Designing a minibinder against an Imm33 domain protein

Our target was an Imm33 domain-containing immunity protein from Chitinimonas sp. BJB300.

Its sequence was: MKHYRLEKNHIRPLAEGHGLAMVSDMVTVEGYTVAYMYRDEPEDADDSGWRFFAGNESDAYIDNAKNFSLLDVNVIANYDETIIPLLDSPVGSAFDKGEEGETFYDVSE

The site centered on an exposed strand, F68 to D72, with greasy L20 and M22 alongside and an acidic loop, E41 to D47, nearby.

We began from this 68-residue minibinder: ERERIFLFESEDYRIYFTLYKEGDERFLLARLIRDNKVYRFVFVFPLDEEDFVFDFDEVFDLVEELEQ

Folding the sequences together gives this model.
């Protein structure tokens, strides 16, 4: 059972209405900020298509479903508000904060 | 409306999650394939305004309980 860093009663309405997204435990459990995010094709109306990562995950970590959660995008925004301006970006968008970790750069292929 | 949402695949297992809504509820179907066995779970959530949280590790915890 995971120990998420933010309790449910501390989640504020910062980015409602975007649907659900997959996020790495490095963000929600280990406390790193989101340093990589991309928008994949949504599977249905509830899926935003967004996938969020701390940027330090190994390939083996990423391949292990146990290291991830499905959360409302609003919940993830409470962990890192810097994602919010990018949430309306189109499918296929990808952003990376780079080594300094403060500003997302468009790295879409 | 019933589509695979997420597929994870490793050398030890393959797992599919399908998320859908029906009536006043949200359903998350999990299908885990490991050691030539298929495990199916359905998780049901109300649609009222709680921020959604689902830990994918929940499926593996349930399988462990069934196999002991």

Every structure and binding effect here came from computer models, with nothing measured. Each candidate altered the baseline, meaning the best binder so far, so changed residues were always the binder's and their partners the target's.

The first candidate changed F to Y at position 56 and F to I at 60, both in the helix. F56 had rested on the target's M22, F68, S69 and L70, and F60 on A65 and K66. It was a poorer predicted binder, with no reliable placement on the target. A hydroxyl may have suited the greasy patch badly, though either change could have been responsible.

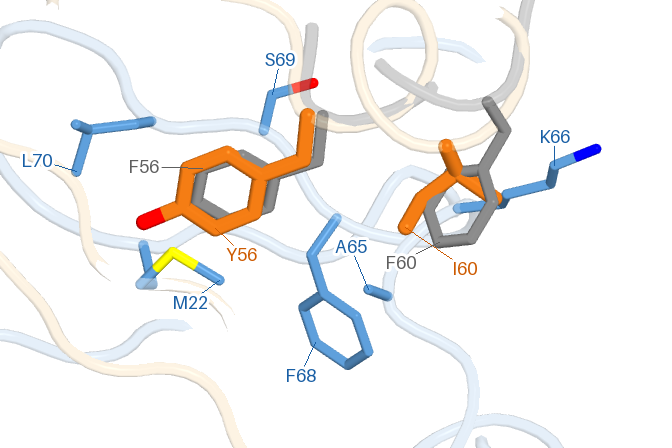
F to Y at 56 and F to I at 60 near the target's M22, A65, K66 and F68 to L70, with old side chains gray, new ones orange and target residues blue. These views use one predicted model apiece and draw its polar contacts as dashes; a bond that most other predictions lack is treated as absent in the text.

Next came K to R at position 21, in the second strand, where lysine had formed a salt bridge with the target's D46. Predicted affinity rose sharply, and this became the baseline. Yet arginine only grazed D46, while the binder's F8 gained the target's N64 and its F60 lost A65. Those contacts did not readily explain so large a gain.

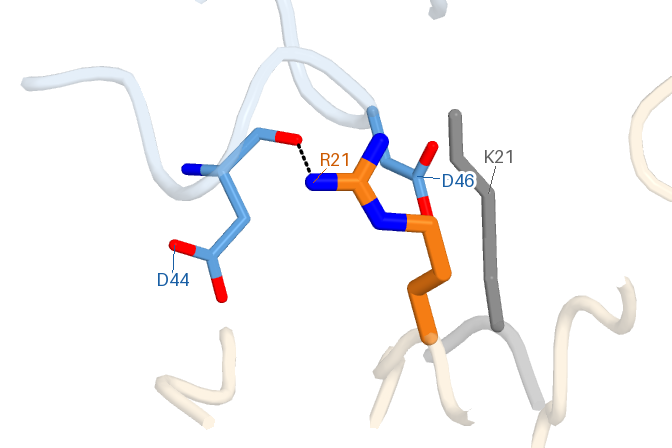
K to R at 21, with the target's D44 and D46.

We then tried F to I at position 8, in the first strand, and F to R at loop position 52. F8 had lain against the target's M22, N64, A65 and F68, and F52 against L20 and L70. Computed binding went far down, and the pose became uncertain. Shrinking one ring and swapping the other for a charge plausibly spoiled the hydrophobic fit.

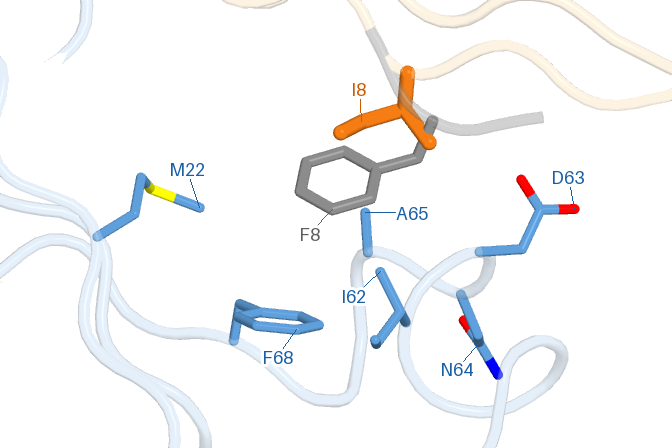
F to I at 8, with the target's M22, I62 to A65 and F68.

Three loop changes followed: R to N at position 4, S to Y at 10 and F to S at 52. R4 had paired with the target's D40 and D47, S10 had brushed D63, and F52 had covered L20 and L70. The trio was predicted to destabilize the complex severely. No dependable pose emerged. Losing the ring at 52 was again a suspect, since serine could hardly cover two leucines.

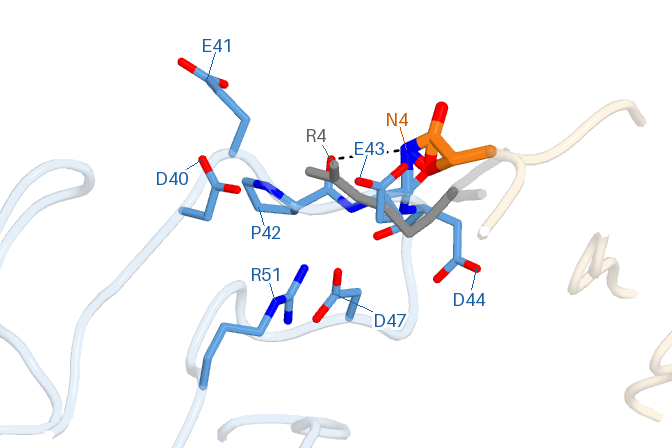
R to N at 4, with the target's D40 to D44, D47 and R51.

Another candidate combined R to Q at loop position 2 with D to V at helix position 61. R2 had leaned on the target's E43 and D44, while D61 had scarcely reached M1. Predicted affinity fell steeply, with no trustworthy pose. Removing a positive charge beside the acidic loop was a possible cause.

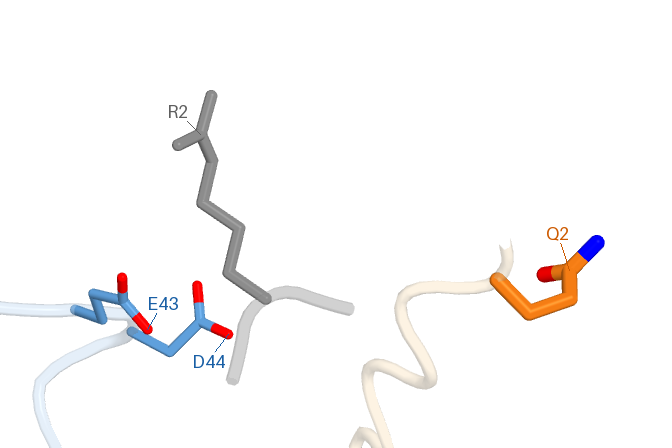
R to Q at 2, laid onto the earlier design's pose, with the target's E43 and D44.

Then we changed E to R at position 3 and D to N at 51, both in loops, and D to E at helix position 57. E3 had grazed the target's E43, and D57 had touched K66. D51 had met I11 and V75 and hydrogen-bonded to N74, close to the negative D72. Computed binding went up, and all three were carried forward. N51 kept its partners without the like-charge pairing, R3 and E57 contacted much the same spots, and the binder's R21 gained a salt bridge with D46. Less repulsion from an acidic target was a reasonable explanation for the set.

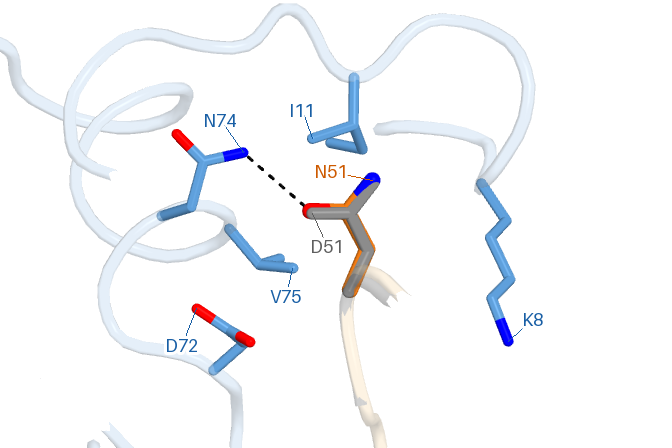
D to N at 51, with the target's K8, I11, D72, N74 and V75.

The next pair, both in loops, was R to L at position 2 and Y to M at 13. R2 had formed a salt bridge with the target's E43, and Y13 had hydrogen-bonded to N64 and the backbone of A65. This was a much poorer predicted binder. Neither replacement held a lasting contact, probably because greasy side chains could not reproduce those polar links.

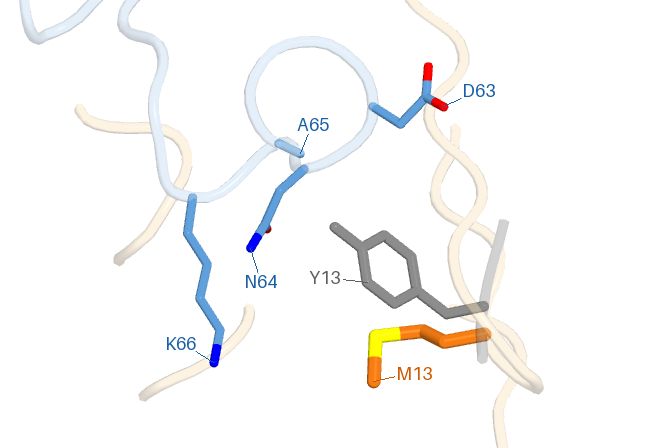
Y to M at 13, with the target's D63 to K66.

We turned to V to F at position 53, in the fifth strand, with F to M at 56. V53 had sat against the target's Y4 and L71, and F56 on the patch around M22 and L70. Predicted affinity fell a long way. F53 left Y4 for K8 and V75, M56 lost L70, and the binder's N51 lost I11. Extra bulk at 53 and a missing ring at 56 may both have disturbed the fit.

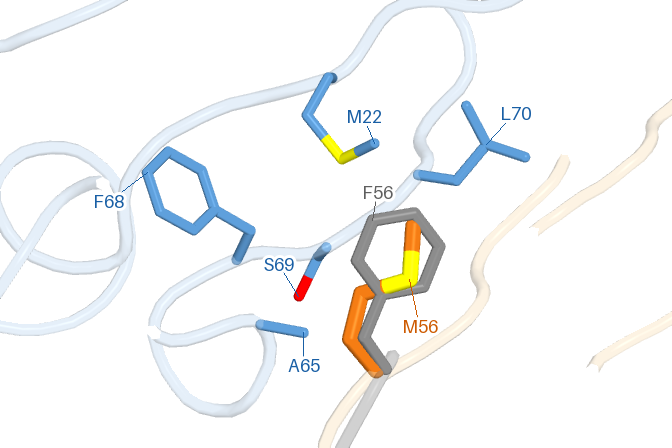
F to M at 56, with the target's M22, A65 and F68 to L70.

Next were R to Y at position 26, in the third strand, V to W at 53 and F to W at 60. R26 had touched the target's L20 and paired with D46, V53 had met Y4 and L71, and F60 had met A65 and K66. Computed binding went down heavily, and the binder could not be placed with confidence. Crowding by the tryptophans or the loss of a salt bridge could each have contributed.

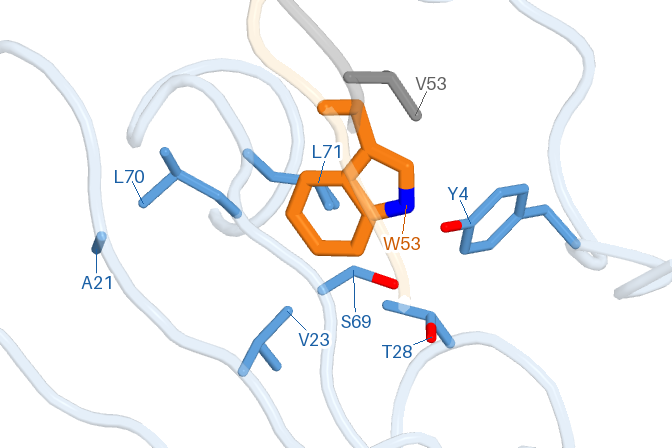
V to W at 53, laid onto the earlier design's pose, with the target's Y4, A21, V23, T28 and S69 to L71.

We also tried L to I at position 19, in the second strand, E to M at loop position 49 and F to I at 56. L19 had touched the target's L20, D46 and L70, E49 had formed a salt bridge with K8, and F56 had covered its greasy patch. These changes were predicted to destabilize the complex. I19 kept only D46, M49 merely skimmed K8, and I56 lost M22, L70 and the backbone hydrogen bond to F68. Thinner hydrophobic cover and the missing charge pair probably both mattered.

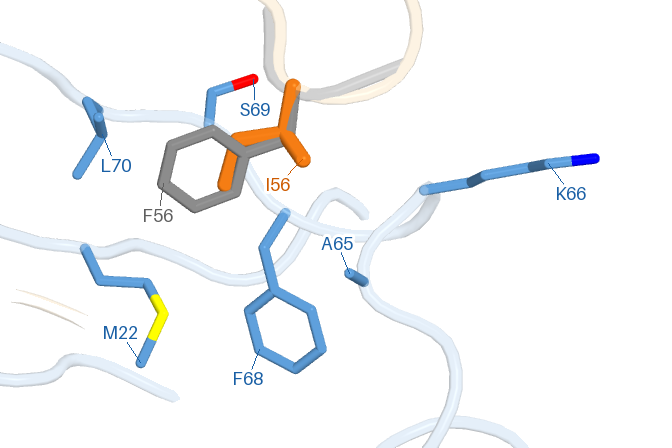
F to I at 56, with the target's M22, A65, K66 and F68 to L70.

The following candidate changed R to H at position 4 and N to L at 51. In this baseline R4 only brushed the target's E43, while N51 touched I11 and V75 and hydrogen-bonded to N74. Predicted affinity fell markedly. H4 made no stable contact, and L51 added K8 but lost the bond to N74, suggesting that this spot needed a polar group.

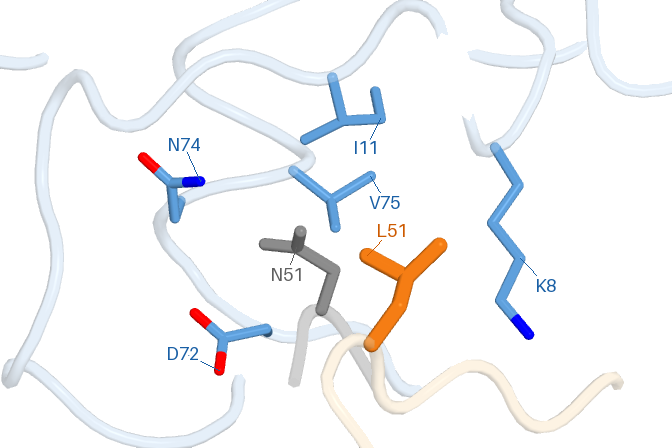
N to L at 51, with the target's K8, I11, D72, N74 and V75.

Then came F to K at position 52 and F to I at 54, in the fifth strand. Their backbones had hydrogen-bonded to the target's D72 and L70 respectively, with the F52 ring over L20 and L70. The result was a far poorer predicted binder with no credible pose. Lysine likely suited the leucines badly, though the change at 54 could have shared the blame.

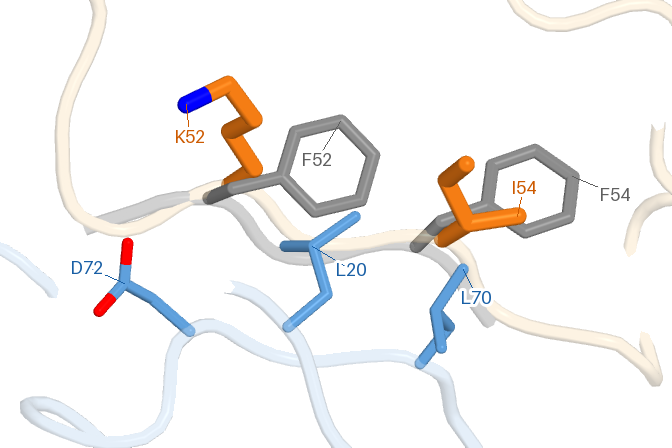
F to K at 52 and F to I at 54, with the target's L20, L70 and D72.

We next combined R to N at position 2, Y to F at 13 and F to L at 60. R2 had engaged the target's E43 and D44, Y13 had hydrogen-bonded to N64 and A65, and F60 had rested on A65 and K66. Computed binding went down drastically, leaving the pose unresolved. Losing the arginine's charge and the tyrosine's hydroxyl was a plausible cause, as with the earlier changes there.

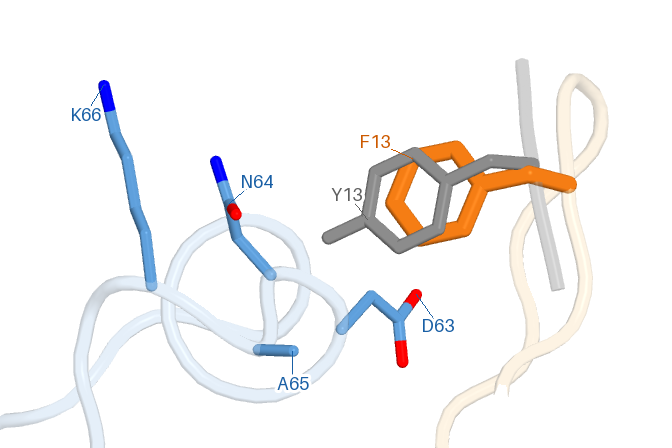
Y to F at 13, with the target's D63 to K66.

Another pair was E to N at position 9, in the first strand, and E to K at loop position 50. These glutamates had only skimmed the target's D63 and K8 respectively. Predicted affinity rose, and both changes joined the baseline. N9 still grazed D63, K50 lightly touched K8 and E16, and the binder's R4 regained a salt bridge with D40. With so little direct contact, a less negative binder may simply have suited this acidic surface.

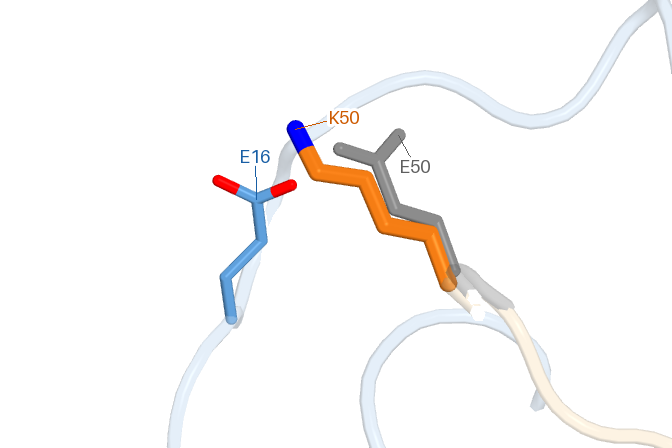
E to K at 50, with the target's E16.

We then changed R to K at position 4 and N to M at 51. R4 now paired with the target's D40, E43 and D47, close to the positive R51, and N51 still bonded to N74. This was predicted to destabilize the complex greatly. K4 only rested against E43, while M51 touched K8 and I11 but lost V75 and N74. The resemblance to leucine at 51 pointed to the missing hydrogen bond, without isolating it.

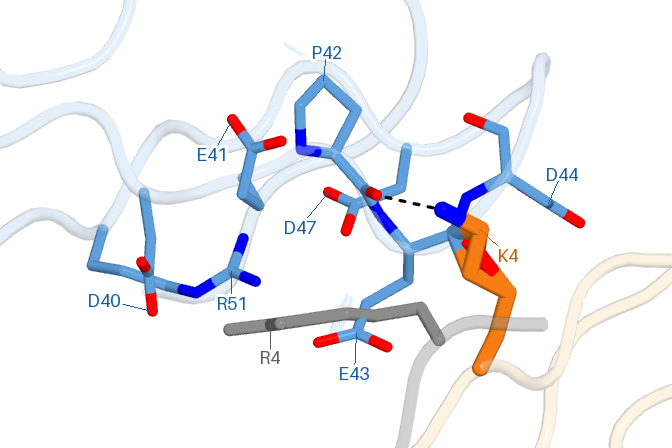
R to K at 4, with the target's D40 to D44, D47 and R51.

Next we tried R to P at position 4 and F to A at 6, in the first strand. R4 had held those same salt bridges, and F6 had lain against the target's M22, R51 and L70. This was a better predicted binder and became the baseline. P4 made no persistent contact and A6 only grazed M22, but the binder's R2 gained a salt bridge with D44, and its R3 bonded to E43 and the backbone of E41. The pair may have repositioned the binder's tip so that neighboring arginines took over. R4 had evidently been dispensable, at least alongside A6.

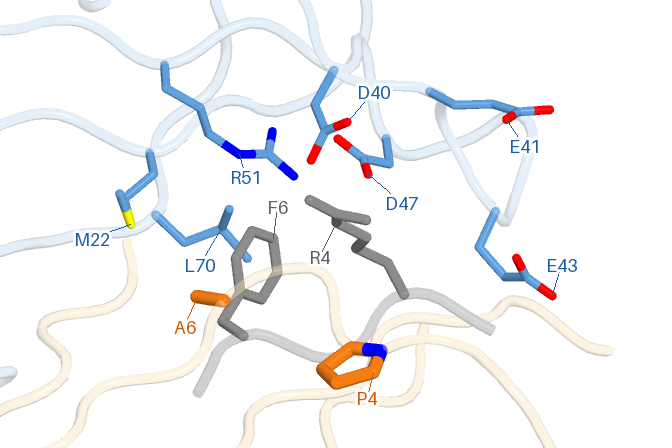
R to P at 4 and F to A at 6, with the target's M22, D40, E41, E43, D47, R51 and L70.

We tested F to L at position 54 alone, where the binder's backbone had hydrogen-bonded to the target's L70. Computed binding went down. The bond survived, so the contacts offered no explanation, although the ring may have supported the binder's own fold.

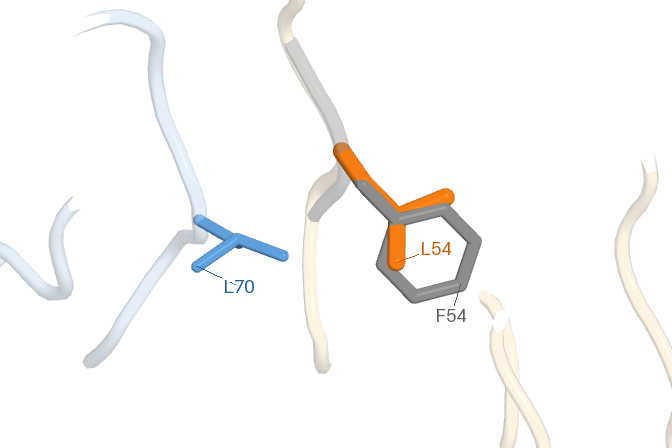
F to L at 54, with the target's L70.

We also tested F to V at position 60 alone, replacing the ring that lay on the target's A65 and K66. Predicted affinity was essentially unchanged, and the baseline stayed. V60 made no sustained contact and the binder's Y13 lost its bond to A65, but its N9 and S10 gained backbone bonds to D63, perhaps compensating. That made position 60 a less likely culprit in the earlier combinations.

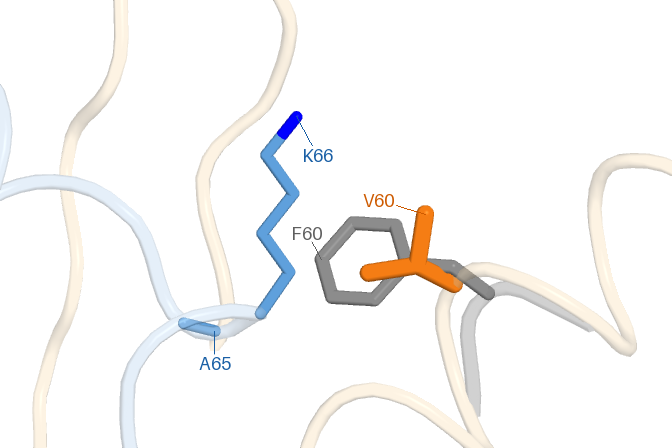
F to V at 60, with the target's A65 and K66.

The best design overall therefore carried R3, P4, A6, N9, R21, K50, N51 and E57. It was a far better predicted binder than the start, with a confidently modelled interface.

Its sequence was: ERRPIALFNSEDYRIYFTLYREGDERFLLARLIRDNKVYRFVFVFPLDEKNFVFDFEEVFDLVEELEQ

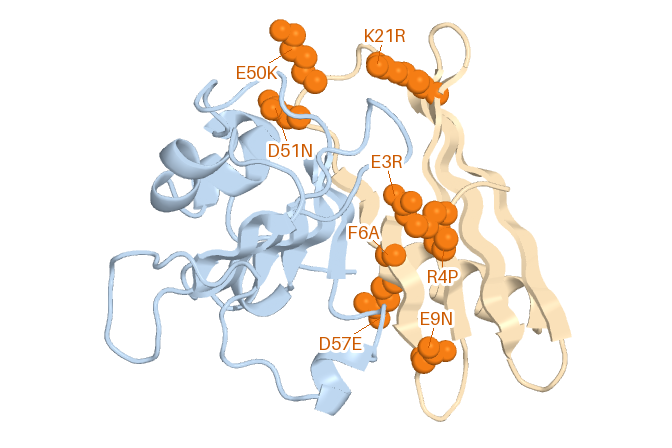
The whole final complex, with the target pale blue, the binder pale orange and side chains that differ from the start as orange spheres.

So what did this target want? The predictions favored a binder whose residues 52, 54 and 56 made backbone hydrogen bonds along the target's F68 to D72 strand. They favored phenylalanines at binder positions 8, 52 and 56 over the greasy surface of L20, M22, F68 and L70, another at 54, leucine at 19 and a compact valine at 53. Around that core, they favored binder arginines at 2, 3, 21 and 26 toward the acidic loop, tyrosine at 13 for the target's N64, glutamate at 49 for its K8 and a neutral amide at 51 for its N74.

They disfavored polar or charged residues at 52, bulk at 53, greasy residues at 51, losing the ring at 54 or 56, and surplus acids facing the target's own. Binder positions 4, 6 and 60 could give up their large side chains. Most of these preferences came from grouped changes, and only positions 21, 54 and 60 were tested alone.